Scientist: Our target is the nucleotidyltransferase domain-containing protein from Flavobacteriales. Its binding site sets greasy surface beside clusters of acids, with a few basic residues close by. How does a small two-helix binder cover the grease and still answer the charges?

Colleague: We can go through it one candidate at a time, each compared with the baseline, the best design so far. Nothing here was measured at the bench: the structures and the binding effects are all computational predictions.

Scientist: Here are the two chains.
Target: MLKNLIAKDREGFKHLCETHEVASLHAFGSSVAGDFNESSDVDLIVDFKAKDPLRFGELMLALWDKLEGFFGRKVDLLTLRSVKNPVMLSEIDRTKLLVYDGSQAQVLV
Starting binder: MSRKLYRRALDIFREDLKEIVDEVKAARDSDDNDEDVFEALMKELNRLFDEVREILDEVALESQ

A model of the two together, with the target as the first chain:
């Protein structure tokens, strides 16, 4: 389960999200499925506190690399800016799990 | 994933994002840089986010 990977170093995960100005981080899709395993990719949706497109892009690139390092596997990182399709939003809404809340600097899994 | 419908689009987006972010930073760091050039590059960065949205929307509609 994805939550078990985060629990192995919860403080490191919290620090990683804090230092990249993460406003929210959600897992979704197969990452929250019951058969998540060692060969599963990690599917995440991020939003940042920064609104400037340059800063947003910088943080996204840096966080993407750090998340792959943290999980030891490929991460598919989406933003709320890149998802407007109703079918995709519906799947995300059904499966999404908030794993970090930047307003409280809190890991939620 | 067999359910990783967006993987190739995301790989391309990640590379393109790196390139345009590097170009914007280079333009910003040149203190004699034309503000029109900087704004054009920032517009390209925003367009990239819009393009990946369109690609992801198309993949989600691949029920044809």

Colleague: In the modelled complex, the binder's helix 1 lies along target residues L54, G57, M60, L61 and W64, with acids D41, D43, E58, D65, E68 and D76 around it. Helix 2 covers P53, F56, L78 and the loop from R81 to N85.

Scientist: Take D to A at position 11, in helix 1. D11 forms a salt bridge with the target's K74. Is the variant predicted to be better, worse, or the same as the baseline?

Colleague: About the same, by prediction, so the baseline stays as it is. A11 has no steady contact with the target. Elsewhere, the binder's Q64 now touches V87, and its R53 no longer crowds the like-charged K84. The lost salt bridge probably contributes little overall.

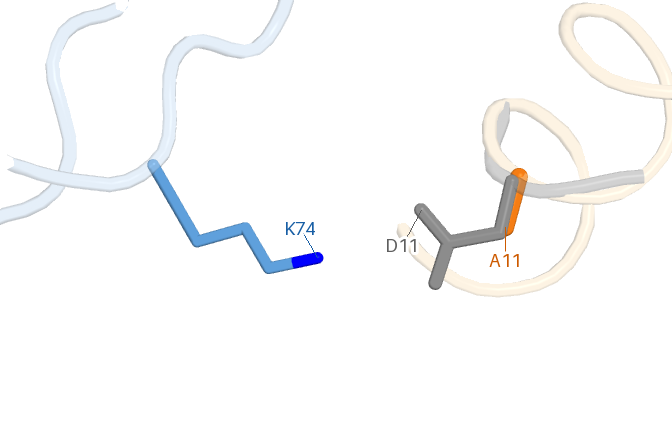
D to A at position 11, with the old side chain in gray, the new one in orange and target residue K74 in blue. Dashes in these pictures mark polar contacts in a single prediction; the text counts only contacts that most of the models share.

Scientist: Next is K to A at position 4, near the start of helix 1. K4 pairs with the target's acids D43 and D76 and lies against D41. Is the binder likely to get stickier?

Colleague: No, it is predicted to be about as sticky as before, and K4 stays in the baseline. A4 reaches nothing on the target. Other basic residues nearby, such as R7, may already answer those acids.

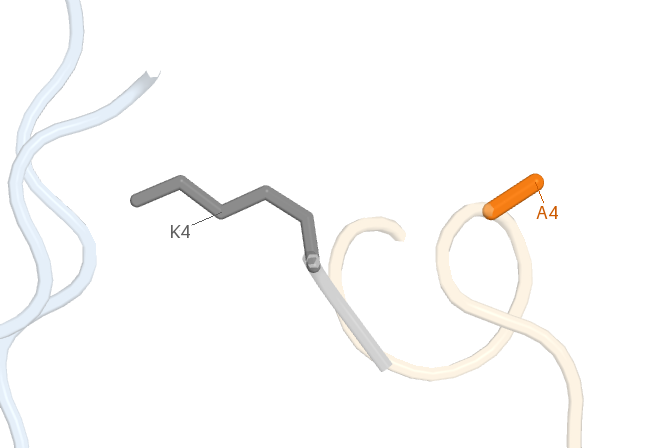
K to A at position 4, with the old binder laid onto the new pose; no target residue is close enough to be drawn.

Scientist: Consider F to Y at position 49, in helix 2. F49 sits against the target's F56 and R81. Does the mutation raise, lower or preserve predicted binding?

Colleague: It raises it, so Y49 joins the baseline. Y49 keeps both contacts, adds P53, and its side chain hydrogen-bonds to the backbone of P53 and G57. The likely reason is that tyrosine keeps the aromatic ring and adds a polar hydroxyl. The binder's D50 also gains a hydrogen bond to S82.

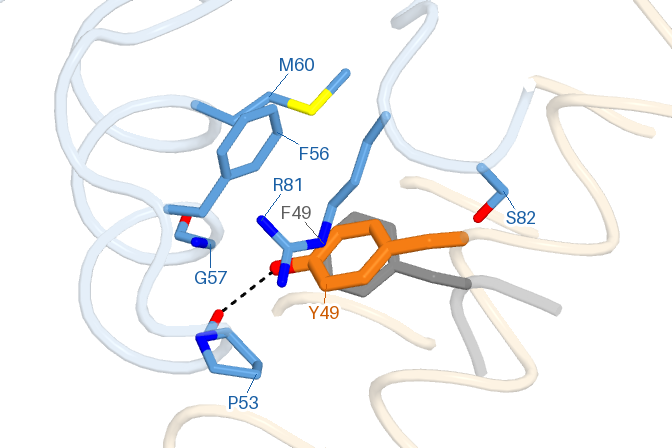
F to Y at position 49, with target residues P53, F56, G57, M60, R81 and S82.

Scientist: Now four mutations together, all in helix 1: R to Y at position 7, D to T at 11, R to K at 14 and R to F at 28. R7 pairs with D41 and D76, D11 with K74, and R14 with D65 and E68 while lying on W64. R28 only grazes L54. Would this set count as affinity-maturing?

Colleague: No, it is predicted to erode affinity badly, and the baseline is unchanged. The model can't place this candidate reliably, so there are no new contacts to read. Losing charge at 7 and 11 may hurt, but the four changes can't be separated.

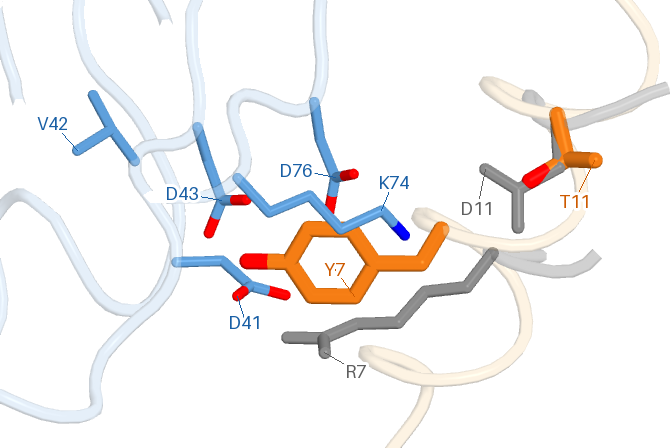
R to Y at position 7 and D to T at position 11, laid onto the baseline's pose, with target residues D41, V42, D43, K74 and D76.

Scientist: What about R to K at position 3, at the start of helix 1? R3 has no steady contact. Would the binder bind better or worse?

Colleague: Neither; it is expected to be similar, and R3 stays. K3 has no steady contact either, and the positive charge is kept, which fits the flat result.

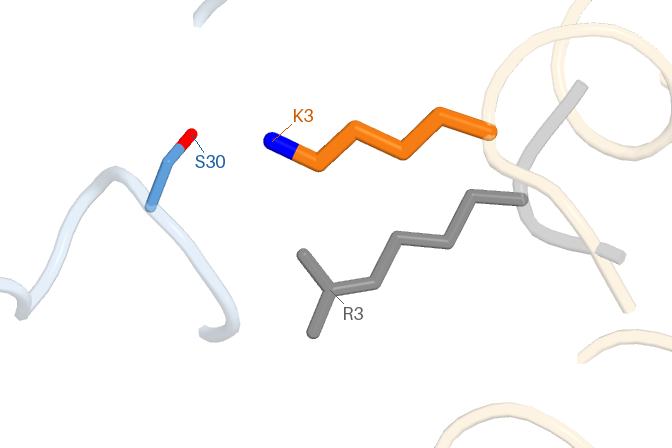
R to K at position 3, with target residue S30.

Scientist: Then L to V at position 17, mid-helix 1. L17 fills in against G57, M60 and L61. Is the variant predicted to be better, worse or the same?

Colleague: Worse, by prediction, so L17 stays. V17 still meets M60 and L61 but loses G57, probably because valine is smaller. Helix 2 also loses D50's hydrogen bond to S82 and V52's contact with L78.

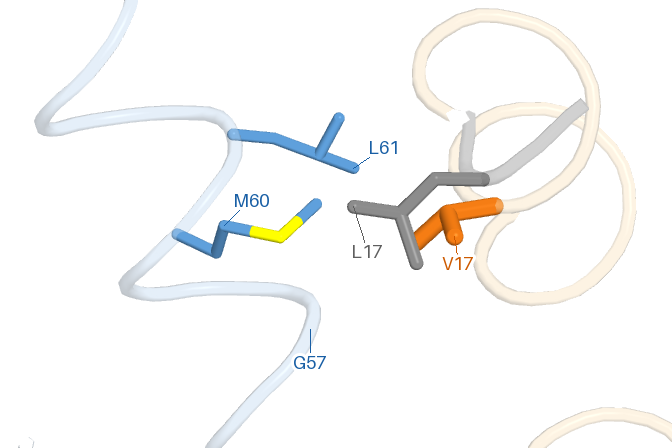
L to V at position 17, with target residues G57, M60 and L61.

Scientist: Another group: K to G at position 18, K to H at 25, N to F at 46 and L to A at 56. K18 lies on L61. K25 pairs with E58 and touches L54. In helix 2, N46 meets P53, and L56 meets I45, L78 and L80. Is this likely to be stickier?

Colleague: No, it is predicted to be far less sticky, and none of the four is kept. The modelled complex is too uncertain to yield contacts. Cutting L56 back to alanine removes greasy surface, which may contribute, but the group hides each mutation's share.

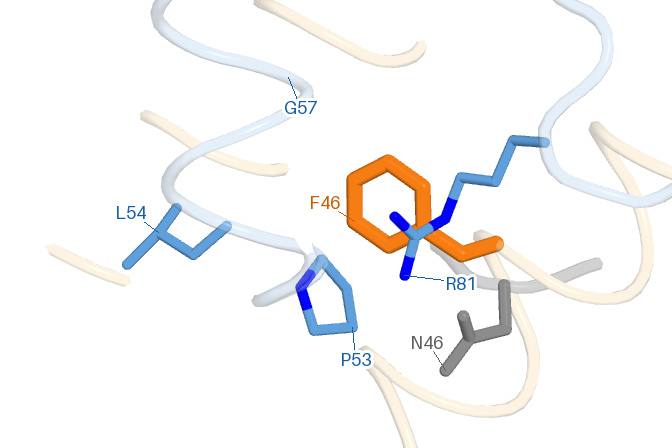
N to F at position 46, laid onto the baseline's pose, with target residues P53, L54, G57 and R81.

Scientist: Consider D to G at position 50, in helix 2. D50 hydrogen-bonds to S82. Does this raise, lower or preserve predicted binding?

Colleague: It lowers it, so D50 stays. G50 has no steady contact, since glycine has no side chain to offer S82. V52 also loses T79 and L56 loses L80, while Y6 picks up D76.

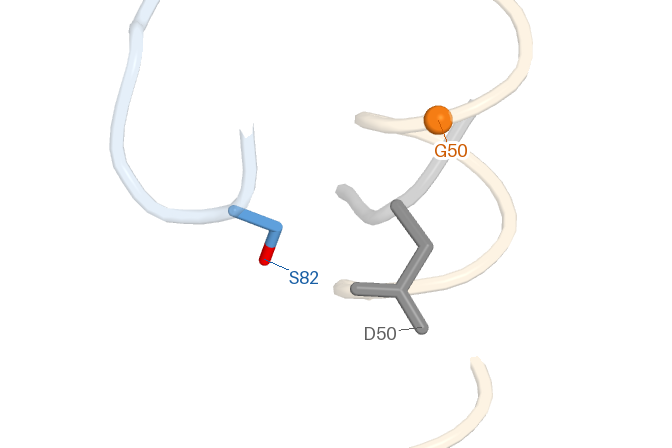
D to G at position 50, with target residue S82.

Scientist: Next, L to M at position 10, D to Q at 11, L to K at 17 and V to N at 52. L10 touches W64, D76 and L78; D11 pairs with K74; L17 covers G57, M60 and L61; V52 meets L78 and T79. Would these together mature affinity?

Colleague: No, the prediction is a large loss, and the baseline holds. No trustworthy binding pose comes out. Putting polar side chains at 17 and 52, where greasy ones met greasy surface, is a plausible cause, though nothing here isolates it.

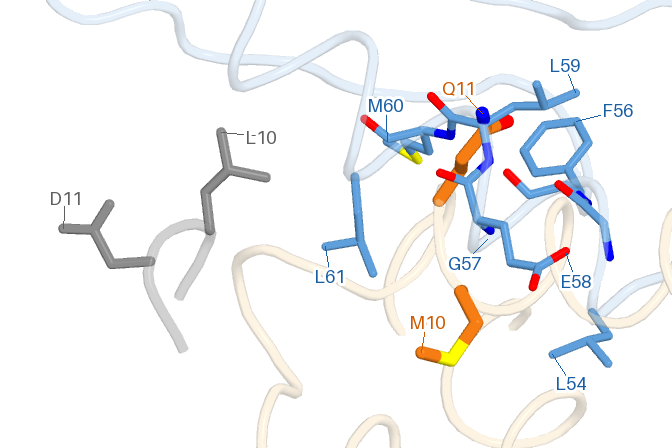
L to M at position 10 and D to Q at position 11, laid onto the baseline's pose, with target residues L54, R55, F56, G57, E58, L59, M60 and L61.

Scientist: Now helix 2 alone: L to F at position 45, N to T at 46, R to W at 53 and V to L at 59. L45 and N46 both sit on P53, R53 lies along S82 and V83, and V59 touches F28. Would the binder bind better or worse?

Colleague: Much worse, according to the prediction, so all four are dropped. The model gives no dependable arrangement at the interface. Bulkier side chains at 45 and 53 may not fit, but that is a guess about a combined change.

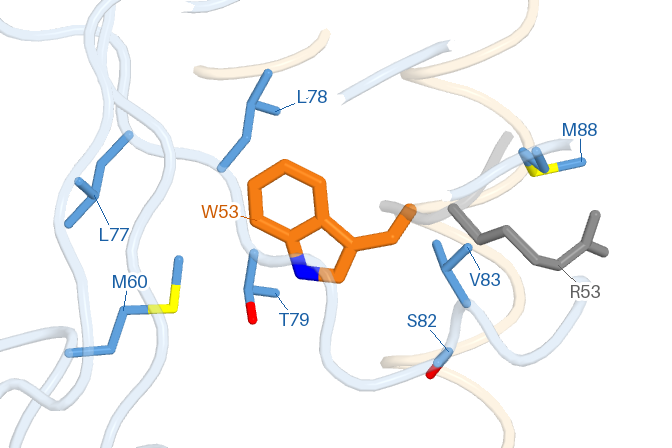
R to W at position 53, laid onto the baseline's pose, with target residues M60, L77, L78, T79, S82, V83 and M88.

Scientist: Take R to W at position 14 by itself. R14 lies on W64 and pairs with D65 and E68. Better, worse or the same, as predicted?

Colleague: Far worse, by prediction, and R14 stays. The variant's placement can't be trusted, so its contacts remain unknown. Tryptophan could suit W64, but it has no charge for the two acids, which is the likely problem.

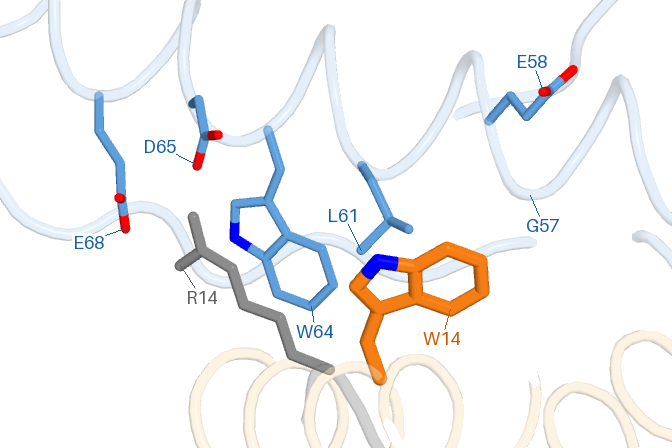
R to W at position 14, laid onto the baseline's pose, with target residues G57, E58, L61, W64, D65 and E68.

Scientist: And R to H at position 14, together with K to R at 25, M to R at 42 and A to S at 60? R14 has the contacts we just covered. K25 pairs with E58 and touches L54, M42 sits on P53, and A60 just brushes E91 and I92. Is that likely stickier?

Colleague: No, it is predicted to be much less sticky, and the baseline stands. Again there is no reliable pose. Histidine is a weaker partner for acids than arginine, and that may matter, but three other mutations came with it.

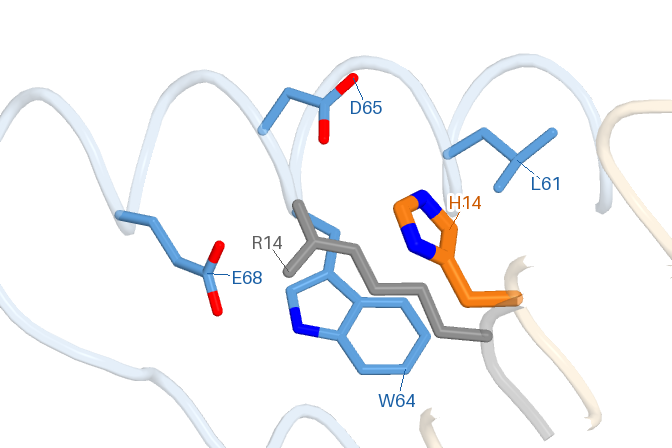
R to H at position 14, with target residues L61, W64, D65 and E68.

Scientist: Consider K to E at position 25 alone, where K25 meets E58 and L54. Does it raise, lower or preserve predicted binding?

Colleague: It lowers it sharply, so K25 stays. The new contacts can't be read with any confidence. The mutation would set a negative charge facing E58, so repulsion is the natural explanation.

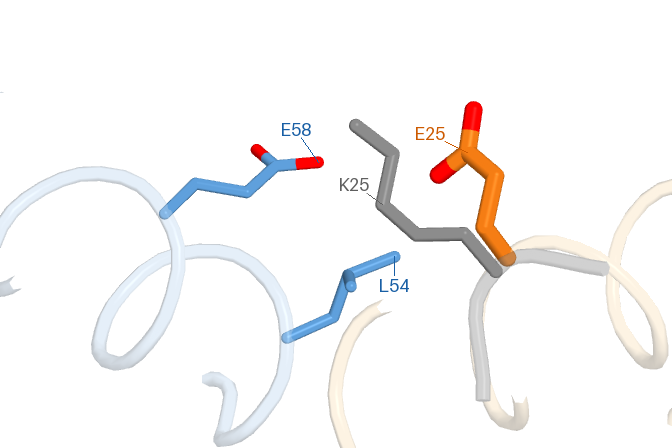
K to E at position 25, with target residues L54 and E58.

Scientist: Next, Y to M at position 6, in helix 1. Y6 touches F28 and L78. Would this be considered affinity-maturing?

Colleague: Yes, it is predicted to mature affinity, and M6 joins Y49 in the baseline. M6 now lies against D76, having left F28 and L78. The binder's R3 also gains a salt bridge with D43, and that extra charge pairing may be what helps.

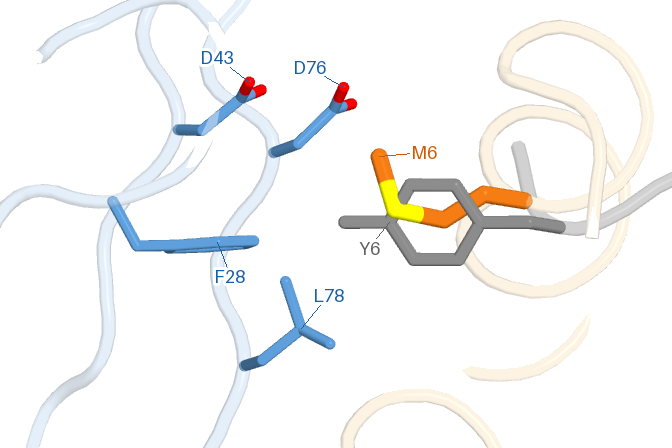
Y to M at position 6, with target residues F28, D43, D76 and L78.

Scientist: Another set: F to L at position 13, M to L at 42, L to A at 45 and R to E at 53. F13 covers M60 and W64, and M42 and L45 cover P53. R53 touches L80 and S82, and its side chain hydrogen-bonds to the backbone of L80 and N85. Better or worse binding?

Colleague: Much worse, in the prediction, and nothing is carried forward. The model settles on no convincing pose. Reversing the charge at 53 or trimming the grease at 45 could each be costly, but the set can't say which.

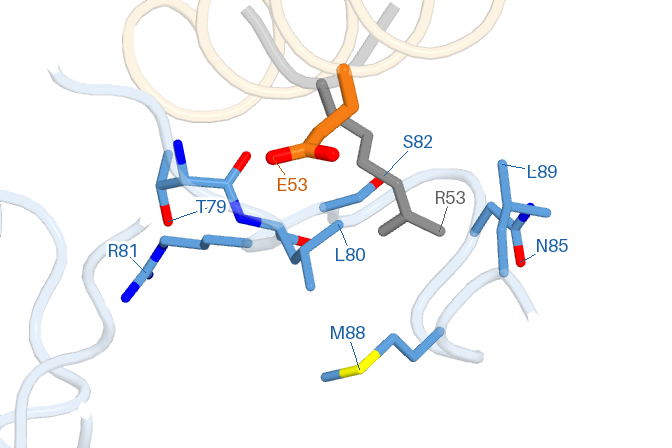
R to E at position 53, laid onto the baseline's pose, with target residues T79, L80, R81, S82, N85, M88 and L89.

Scientist: K to G at position 18 came up earlier within a group. How does it look alone, given that K18 lies on L61?

Colleague: It is predicted to be far worse than the baseline, so K18 stays. G18 only skims L61, and the whole pose shifts. L17 loses M60, D50 loses S82 and V52 loses L78. Glycine removes the side chain and tends to loosen a helix, which may explain the wide effect.

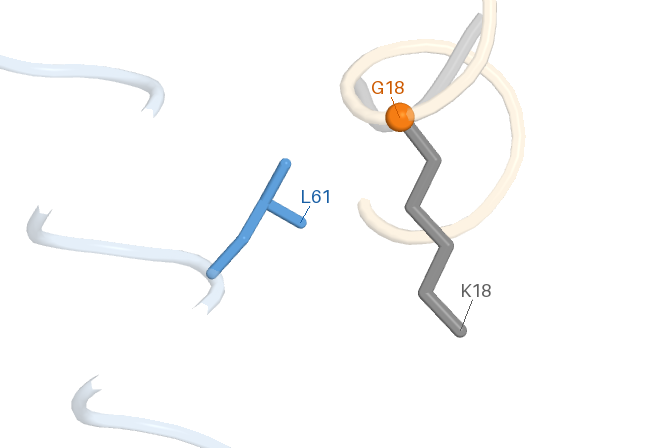
K to G at position 18, with target residue L61.

Scientist: Then R to E at position 28, near the end of helix 1, where R28 merely grazes L54. Is it likely stickier?

Colleague: No, it is predicted to be less sticky, and R28 stays. E28 grazes L54 just as R28 did, so the contacts don't explain the drop.

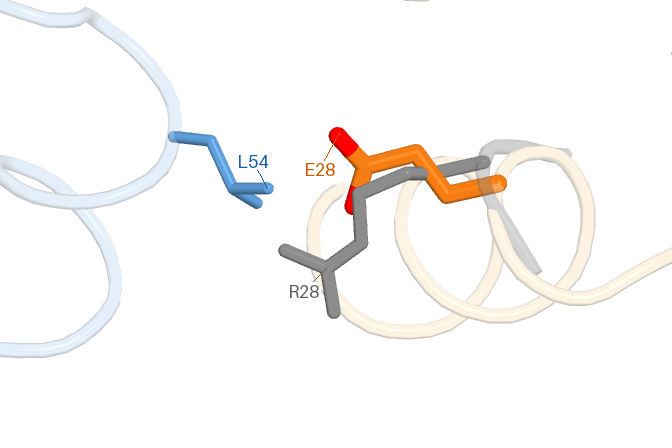
R to E at position 28, with target residue L54.

Scientist: Finally for this discussion, E to R at position 23, V to I at 24, K to R at 25 and L to K at 61. V24 touches L54, and K25 pairs with E58 and touches L54. E23 and L61 have no steady contact. Does the set raise, lower or preserve predicted binding?

Colleague: It raises it, and all four join the baseline. I24 and R25 keep the old contacts, and R23 and K61 still have none. So the contacts don't explain the gain, and no variant shows which mutation matters.

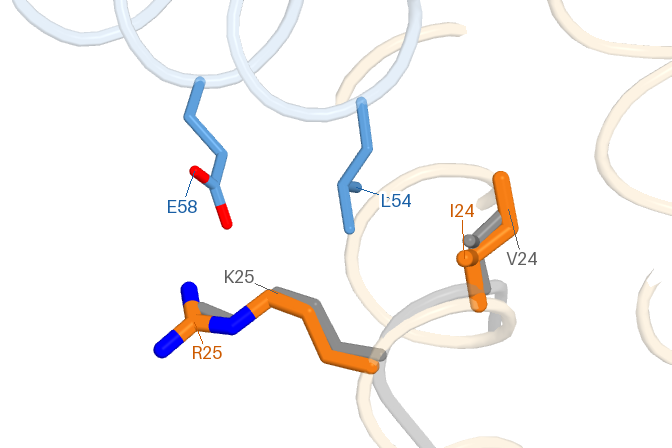
V to I at position 24 and K to R at position 25, with target residues L54 and E58.

Scientist: So where does the baseline end up?

Colleague: This last candidate is the overall best, predicted to be far better than the start. It carries Y49, M6, R23, I24, R25 and K61.
Final binder: MSRKLMRRALDIFREDLKEIVDRIRAARDSDDNDEDVFEALMKELNRLYDEVREILDEVAKESQ

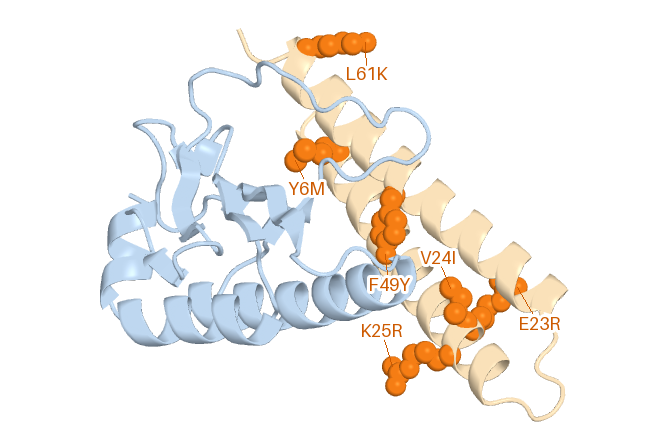
The whole final complex, with the target in pale blue, the binder in pale orange and the side chains that differ from the start as orange spheres.

Scientist: What does this target want from a binder?

Colleague: The predictions favor a greasy core edged with matched charge. On helix 1, position 17 wants a full-sized leucine against G57, M60 and L61, since valine alone is predicted to be worse. Position 14 favors arginine for D65 and E68; tryptophan alone fails badly, while lysine and histidine were only seen in poor groups. Position 25 needs a positive charge facing E58: glutamate is strongly disfavored, and arginine appears in the best design, though also in one poor group. Keep lysine over glycine at 18, and avoid glutamate at 28.

Scientist: And helix 2?

Colleague: Tyrosine at 49 is the clearest gain, joining ring contacts with hydrogen bonds to the target's backbone. Aspartate at 50 is favored over glycine, for S82. M42, L45 and N46 gather on P53, V52 and L56 cover L78, and R53 reaches the loop backbone. Changes at those positions came only in failing groups, so leaving them alone is prudent rather than proven.

Scientist: Where is there freedom?

Colleague: Positions 3, 4 and 11 tolerated their single mutations, but those were tested before M6 came in. R3 now pairs with D41, D43 and D76, so I'd recheck it before changing it. Methionine is favored over tyrosine at 6. Above all, the predictions warn against putting a negative charge opposite the target's acids or shrinking the side chains that fill its greasy surface.